# Reshaping a nanobody against a NUDIX hydrolase

A valine, set in a loop between a lysine and a pair of glycines, marks one patch on a NUDIX hydrolase from the TACK group of archaea. Nearby lie a strand and a helix rich in charged side chains. A nanobody was modelled against this protein one swap at a time, and each variant was compared with the parent sequence, the best design up to that point. Every structure and binding outcome here was computed, not measured.

Target, possibly one domain of a longer protein: MSEFGSLIDSRRIYDGRVIGLRVDRIRLPSGEVFDREVVEHRGAVAMLPLLDDGRLLLIRQYRHPVGKILLEIPAGTLSDGETPEHCARRELVEETGYTADDLEELFSCFLAPGYSSEKIHLFLATRLRKVGGNPEIDEFIRLEPTTLEDAEKMIEKGEILDAKTISAIAYFLLTR

Starting nanobody: EVQLVESGGGLVQAGGSLRLSCVASGIGANLDLMAWYRQPPGNERDWVATIFGDKLQYADSVKGRFTVSRDNAKNTLYLQMNSLEPEDTATYYCWDVLNVIWGQGTLVTVSS

The two are predicted to dock like this:
Amino acid sequence: MSEFGSLIDSRRIYDGRVIGLRVDRIRLPSGEVFDREVVEHRGAVAMLPLLDDGRLLLIRQYRHPVGKILLEIPAGTLSDGETPEHCARRELVEETGYTADDLEELFSCFLAPGYSSEKIHLFLATRLRKVGGNPEIDEFIRLEPTTLEDAEKMIEKGEILDAKTISAIAYFLLTR
Amino acid sequence: EVQLVESGGGLVQAGGSLRLSCVASGIGANLDLMAWYRQPPGNERDWVATIFGDKLQYADSVKGRFTVSRDNAKNTLYLQMNSLEPEDTATYYCWDVLNVIWGQGTLVTVSS
Repeated sequence: MSEFGSLIDSRRIYDGRVIGLRVDRIRLPSGEVFDREVVEHRGAVAMLPLLDDGRLLLIRQYRHPVGKILLEIPAGTLSDGETPEHCARRELVEETGYTADDLEELFSCFLAPGYSSEKIHLFLATRLRKVGGNPEIDEFIRLEPTTLEDAEKMIEKGEILDAKTISAIAYFLLTR
Repeated sequence: EVQLVESGGGLVQAGGSLRLSCVASGIGANLDLMAWYRQPPGNERDWVATIFGDKLQYADSVKGRFTVSRDNAKNTLYLQMNSLEPEDTATYYCWDVLNVIWGQGTLVTVSS
């Protein structure tokens, strides 16, 4: 028996386009039983795009669950059988109209492991190259090139609230 | 390894037309996200056109004159160039965005 408990039962509540939801029943070594709600997710990528002039290529995107437009790095969900690198290149083009000559994985992390399996792979994208005309971004996405200095101030003032975006920018500032 | 081979370049008079081909081969070759670039003599490569799934995008300088298409059965990307101008003179490259592979290029010279 694992010191963190044994699975007694698992039931799927919902199987959606983006997420699944299941409830796992766990017995601890003590004999105590808990239900654990688990949000299933295929995983994600995020890209910190650095323009040649040193600005970050951020996006403004409406996020329905929080009812706000957030300033974020480009990101997307893995498709079945897709590698993180392939996904990152695809999603960068979809959201910004740019590709990157250089794509370097910086780190990976769990976004909310208390209830979600979502793991995100963060990449630094450099030597950006346009592969589209003017960005005709989806109706809810807008490009916002941002200096590193301004991005840092926006995090400090609570104007950047997205965890993957803060994590990527903070990591980049710490390790440059 | 994916390989891209462009062809169809040549000398053409202003106002003329050419059709470029880019044949993709090798394990992992596909045409889902492909682009055309061009490099005028003595200059950097400029973006020309992109095909991404069903979406087609063009640089302003070629919009209305150039058309990108593909034939998945032949693993071939095309660039149809109409109403050519001397400013279109360049080496044209296809680019496999997801595999990060350039072709060797095909030269287009537009004379006045």

Residues are numbered sequentially along each chain, without an antibody numbering scheme.

## L98->N

For binding to the target, L98->N was predicted to be detrimental. The swap put a polar amide in place of a hydrophobic side chain in the binder's CDR3. Neither version could be placed reliably on the target, so no contact explained the loss.

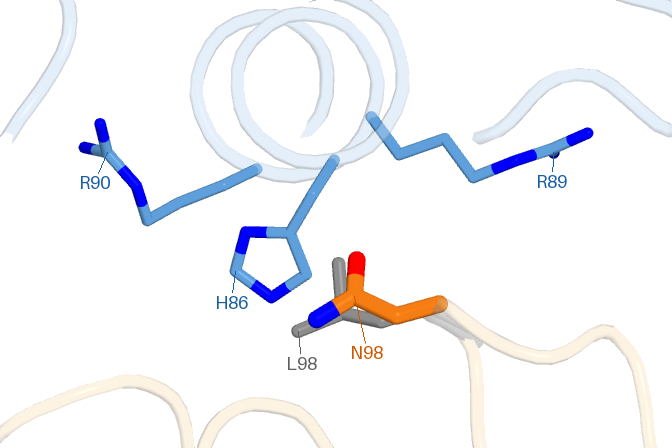
L98->N near target H86, R89 and R90, with the old side chain gray, the new one orange and target residues blue. Dashes in these pictures mark polar contacts in a single prediction; the text counts only contacts that most of the models share.

## G53->D

Note on G53->D: predicted binding stayed about the same. Aspartate added a negative charge to CDR2, but the binding position remained uncertain, and the parent kept its glycine.

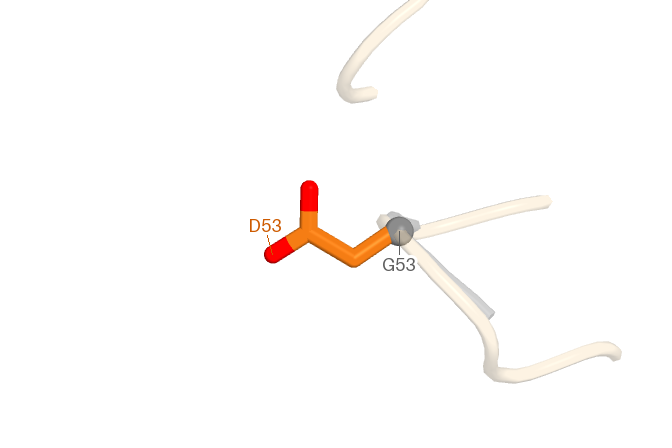
G53->D, with no target residue close enough to draw.

## V100->Q

With V100->Q, the binder appeared in the models to bind less tightly. This CDR3 side chain became longer and polar. Without a dependable complex before or after, the cause was unclear.

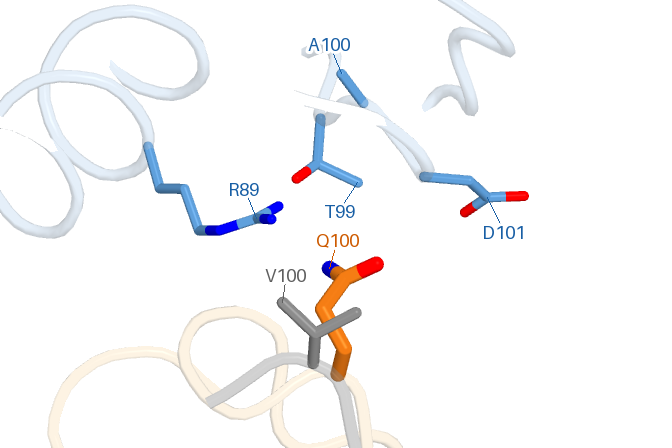
V100->Q near target R89, T99, A100 and D101.

## Y58->T

With Y58->T, the binder was expected to grip the target worse. CDR2 traded an aromatic ring for a small side chain, but again neither model was reliable enough to show why that mattered.

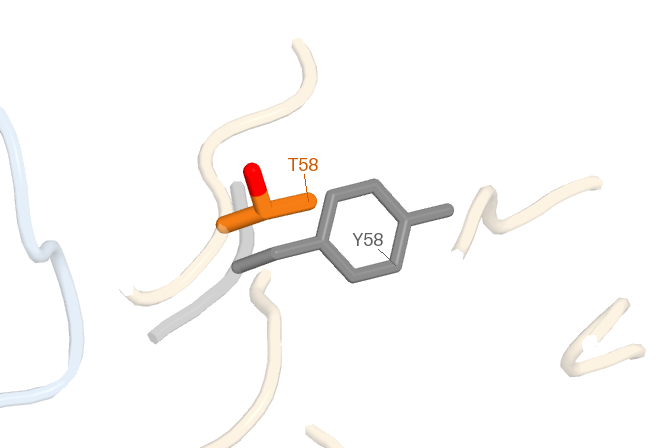
Y58->T, with no target residue within drawing range.

## F52->N

For predicted binding, F52->N was highly beneficial. The nanobody now took up a credible position, with N52 of CDR2 just brushing target V93 and E94. Such light contact hardly explained so large a gain, though a small amide may fit beside the charged helix more easily than a phenyl ring. This variant became the parent sequence.

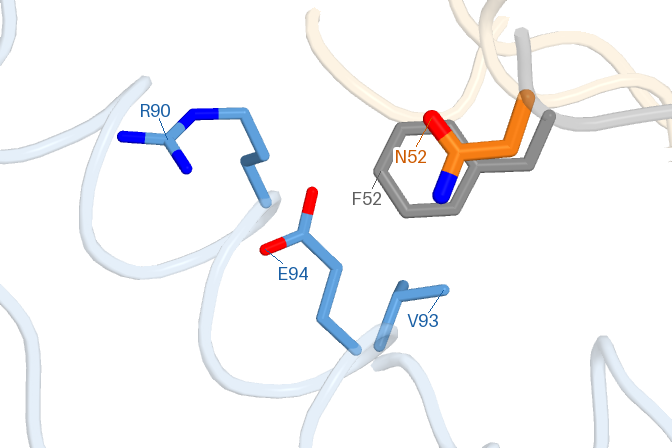
F52->N near target R90, V93 and E94.

## L33->Y

Note on L33->Y: computed binding fell sharply. In CDR1, leucine had rested against target V93. Tyrosine instead lay against target R90 and E94 and hydrogen-bonded to E94, while binder Y37 gained contact with target V131 and binder N52 with E94. The additions did not pay off, perhaps because the larger ring gave up a good hydrophobic match with V93. L33 stayed.

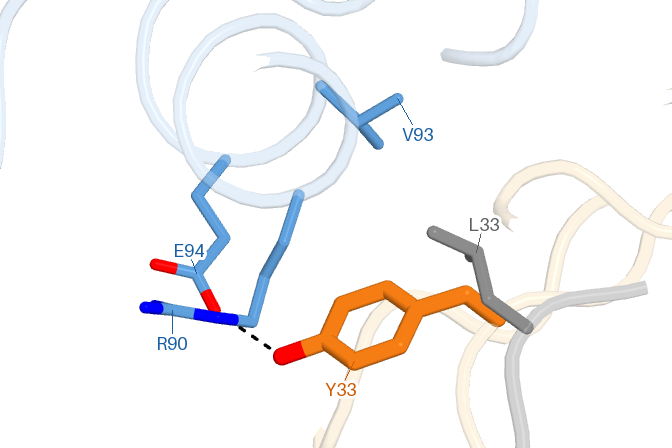
L33->Y beside target R90, V93 and E94.

## T50->L

With T50->L, the binder appeared in the prediction to bind more tightly. Threonine in CDR2 had touched target V131 and hydrogen-bonded to its backbone, whereas leucine kept only the nonpolar contact. Binder N52 gained a hydrogen bond to target E94, and binder L33 and Y37 settled against target R90 and V131, respectively. Binder W47, Q57 and L98 lost their respective contacts with target K130, G132 and R89.

Leucine's shape probably seated the binder better around the valine, outweighing the lost bond. L50 joined N52 in the parent sequence.

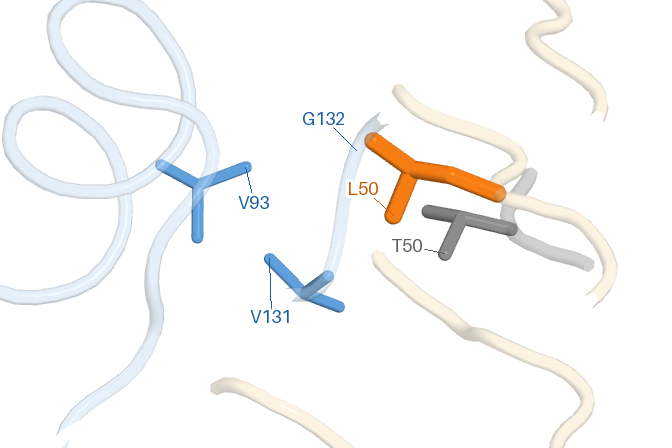
T50->L beside target V93, V131 and G132.

## Q57->I

With Q57->I, the modelled binder gripped the target far worse. Glutamine in CDR2 had grazed target G132 and G133, while isoleucine only grazed target E136. Binder L50, V97 and L98 gained contacts with target V93, T99 and R90, respectively. However, the bond from binder N52 to target E94 vanished, as did the contacts of binder W95 with target T99 and binder V100 with target D101.

A glycine-rich loop offers mostly backbone, which may favor an amide over a branched hydrocarbon. Q57 was retained.

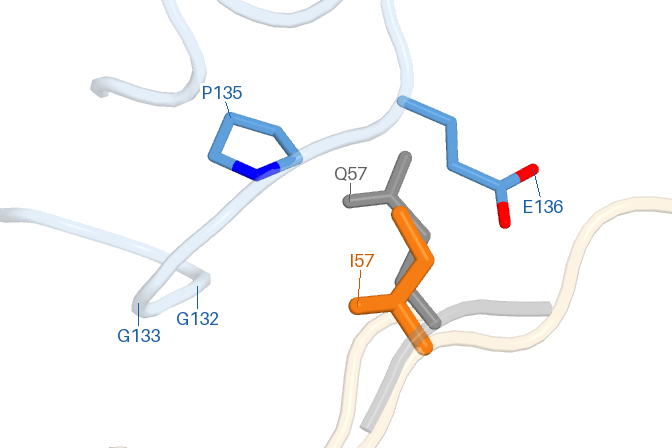
Q57->I near target G132, G133, P135 and E136.

## W95->N

For binding to the target, W95->N was computed to be beneficial. The CDR3 tryptophan had leaned on target T99, whereas asparagine hydrogen-bonded to target R129. Binder Y37 also switched from packing against R129 to hydrogen-bonding with it. Binder V97 took over the T99 contact, and binder W47 regained target K130.

Arginine is a good hydrogen-bond donor, so a compact side chain able to accept a bond plausibly suited it. N95 was carried forward.

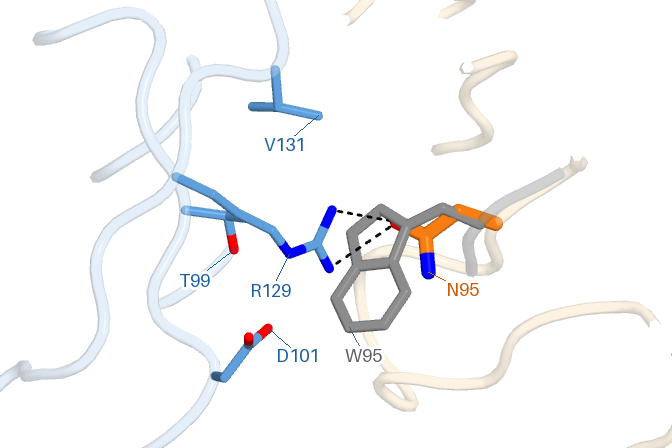
W95->N among target T99, D101, R129 and V131.

## V100->A

Note on V100->A: predicted binding went down. The binder's valine had fitted against target R89 and D101, but alanine only skimmed R89. It was probably too short to fill that space, and V100 remained.

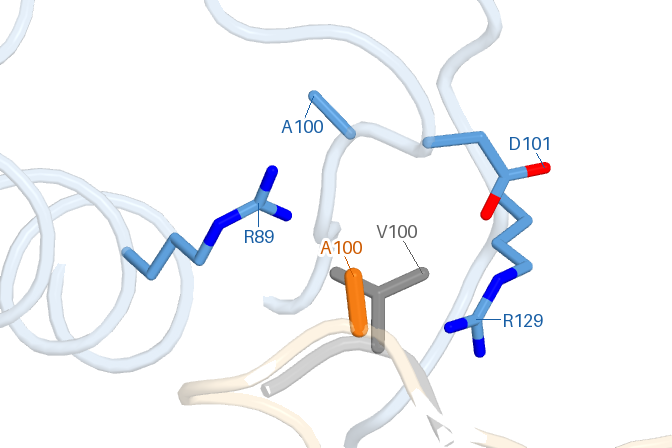
V100->A near target R89, A100, D101 and R129.

## L98->F

With L98->F, the binder was predicted to bind less tightly. Leucine had lain against target H86 and R90 on the helix. Phenylalanine kept H86 but exchanged R90 for R89, suggesting that the R90 contact was worth more than its replacement. The parent was unchanged.

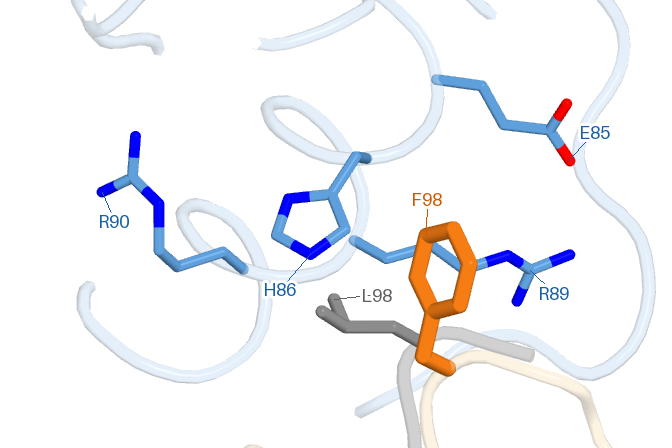
L98->F beside target E85, H86, R89 and R90.

## L50->I

With L50->I, the binder was expected to grip the target much worse. Both isomers touched target V131, so the contacts did not explain the drop. Isoleucine branches next to the backbone, as the original threonine did, and that shape may fit poorly here.

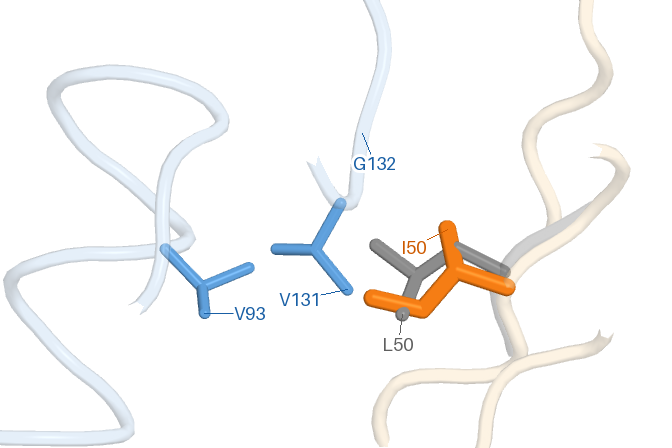
L50->I beside target V93, V131 and G132.

## L50->W

For modelled binding, L50->W was strongly detrimental. Leucine had nestled against target V131, but with tryptophan the nanobody no longer had a reliable position at all. The indole was probably too bulky for this spot, and the parent kept L50.

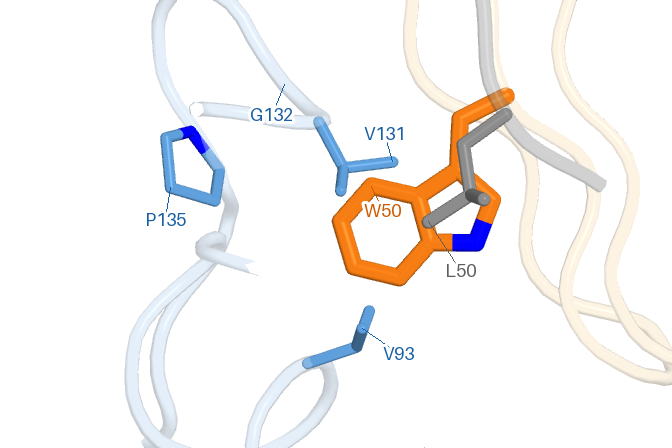
L50->W near target V93, V131, G132 and P135.

## L98->Y

Note on L98->Y: computed binding went up. Tyrosine preserved leucine's contacts with target H86 and R90, added R89, and hydrogen-bonded to R89 through its own backbone. Binder V100 lost its contact with R89.

An aromatic ring can lie well against histidine and arginine, yet phenylalanine had failed to help. The hydroxyl may have made the ring sit better on this polar surface, although no bond from it was seen. Y98 entered the parent sequence.

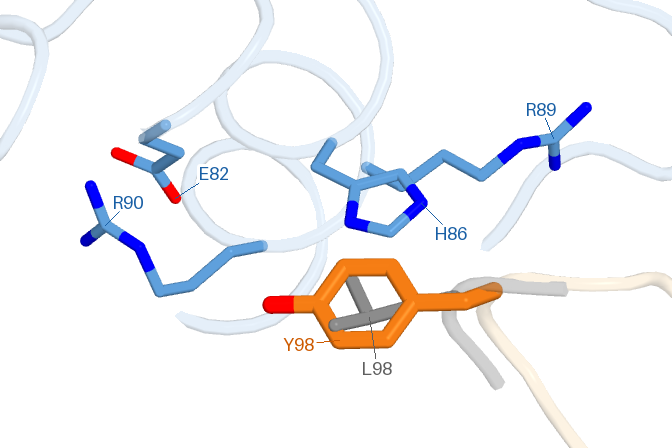
L98->Y beside target E82, H86, R89 and R90.

## Y98->Q

With Y98->Q, the binder appeared by computation to bind less tightly. Glutamine retained the contacts with target H86 and R89 and the backbone bond to R89, and added a hydrogen bond to the backbone of H86. Binder V97 also reached target V131. But the contact with target R90 was lost, along with the bond between binder N52 and target E94. As with phenylalanine, giving up R90 may have been costly. Y98 stayed.

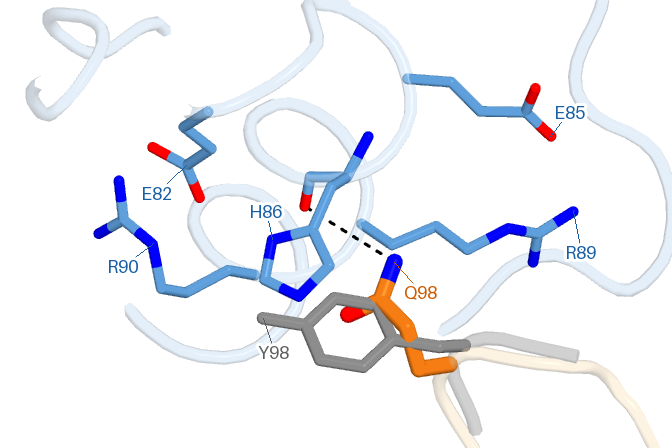
Y98->Q beside target E82, E85, H86, R89 and R90.

## V97->Y

With V97->Y, the binder's predicted grip was far worse. The CDR3 valine had touched target T99, and tyrosine extended this to target V93 and V131. Meanwhile, framework Y37 of the binder lost V131, and framework W47 lost target K130 and G133. The ring likely crowded the framework away from the target loop, so V97 was kept.

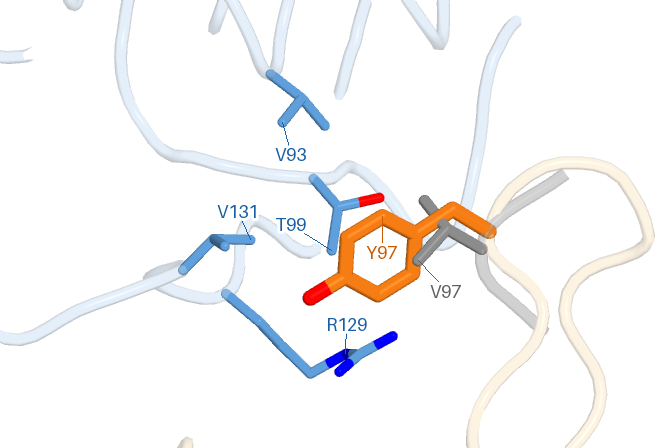
V97->Y among target V93, T99, R129 and V131.

## The resulting design

The best design carried T50->L/F52->N/W95->N/L98->Y. It was predicted to bind far better than the starting nanobody, with a confidently modelled interface.

Final nanobody: EVQLVESGGGLVQAGGSLRLSCVASGIGANLDLMAWYRQPPGNERDWVALINGDKLQYADSVKGRFTVSRDNAKNTLYLQMNSLEPEDTATYYCNDVYNVIWGQGTLVTVSS

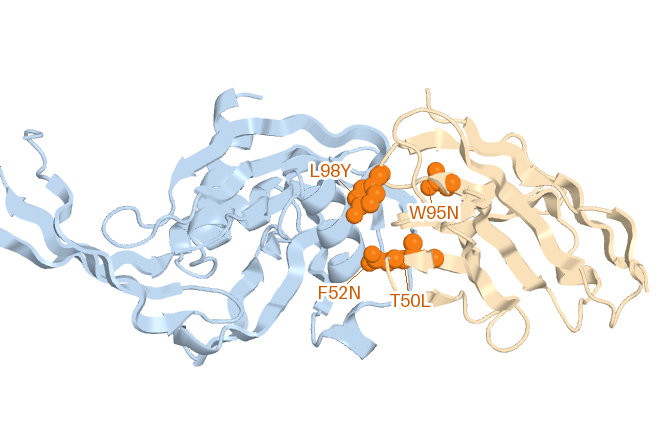
The final complex, with the target pale blue, the binder pale orange and the changed side chains shown as orange spheres.

## What this target wants from a binder

Around target V131, the predictions favored a close hydrophobic fit from binder L50, Y37 and W47, with V97 on nearby target T99. The backbone there supplied hydrogen bonds: target K130 to binder Y37, V131 to W47, and G133 to Q57. Y37, W47 and W102 were never swapped, so their value is inferred from contacts alone.

At the charged residues, the models favored small amides, with binder N52 bonding to target E94 and binder N95 to target R129. That arginine also bonded to binder Y37 and lay against binder W102. On the helix, tyrosine did best at binder position 98, spanning target H86, R89 and R90. Valine at binder position 100, against target D101, was preferred to alanine or glutamine.

The predictions argued against large aromatics at binder positions 33, 50, 52, 95 and 97, isoleucine at 50 or 57, and swaps at 98 that surrendered target R90. They tended to favor side chains that fitted while leaving the rest of the interface seated, since several variants gained contacts and still lost predicted affinity.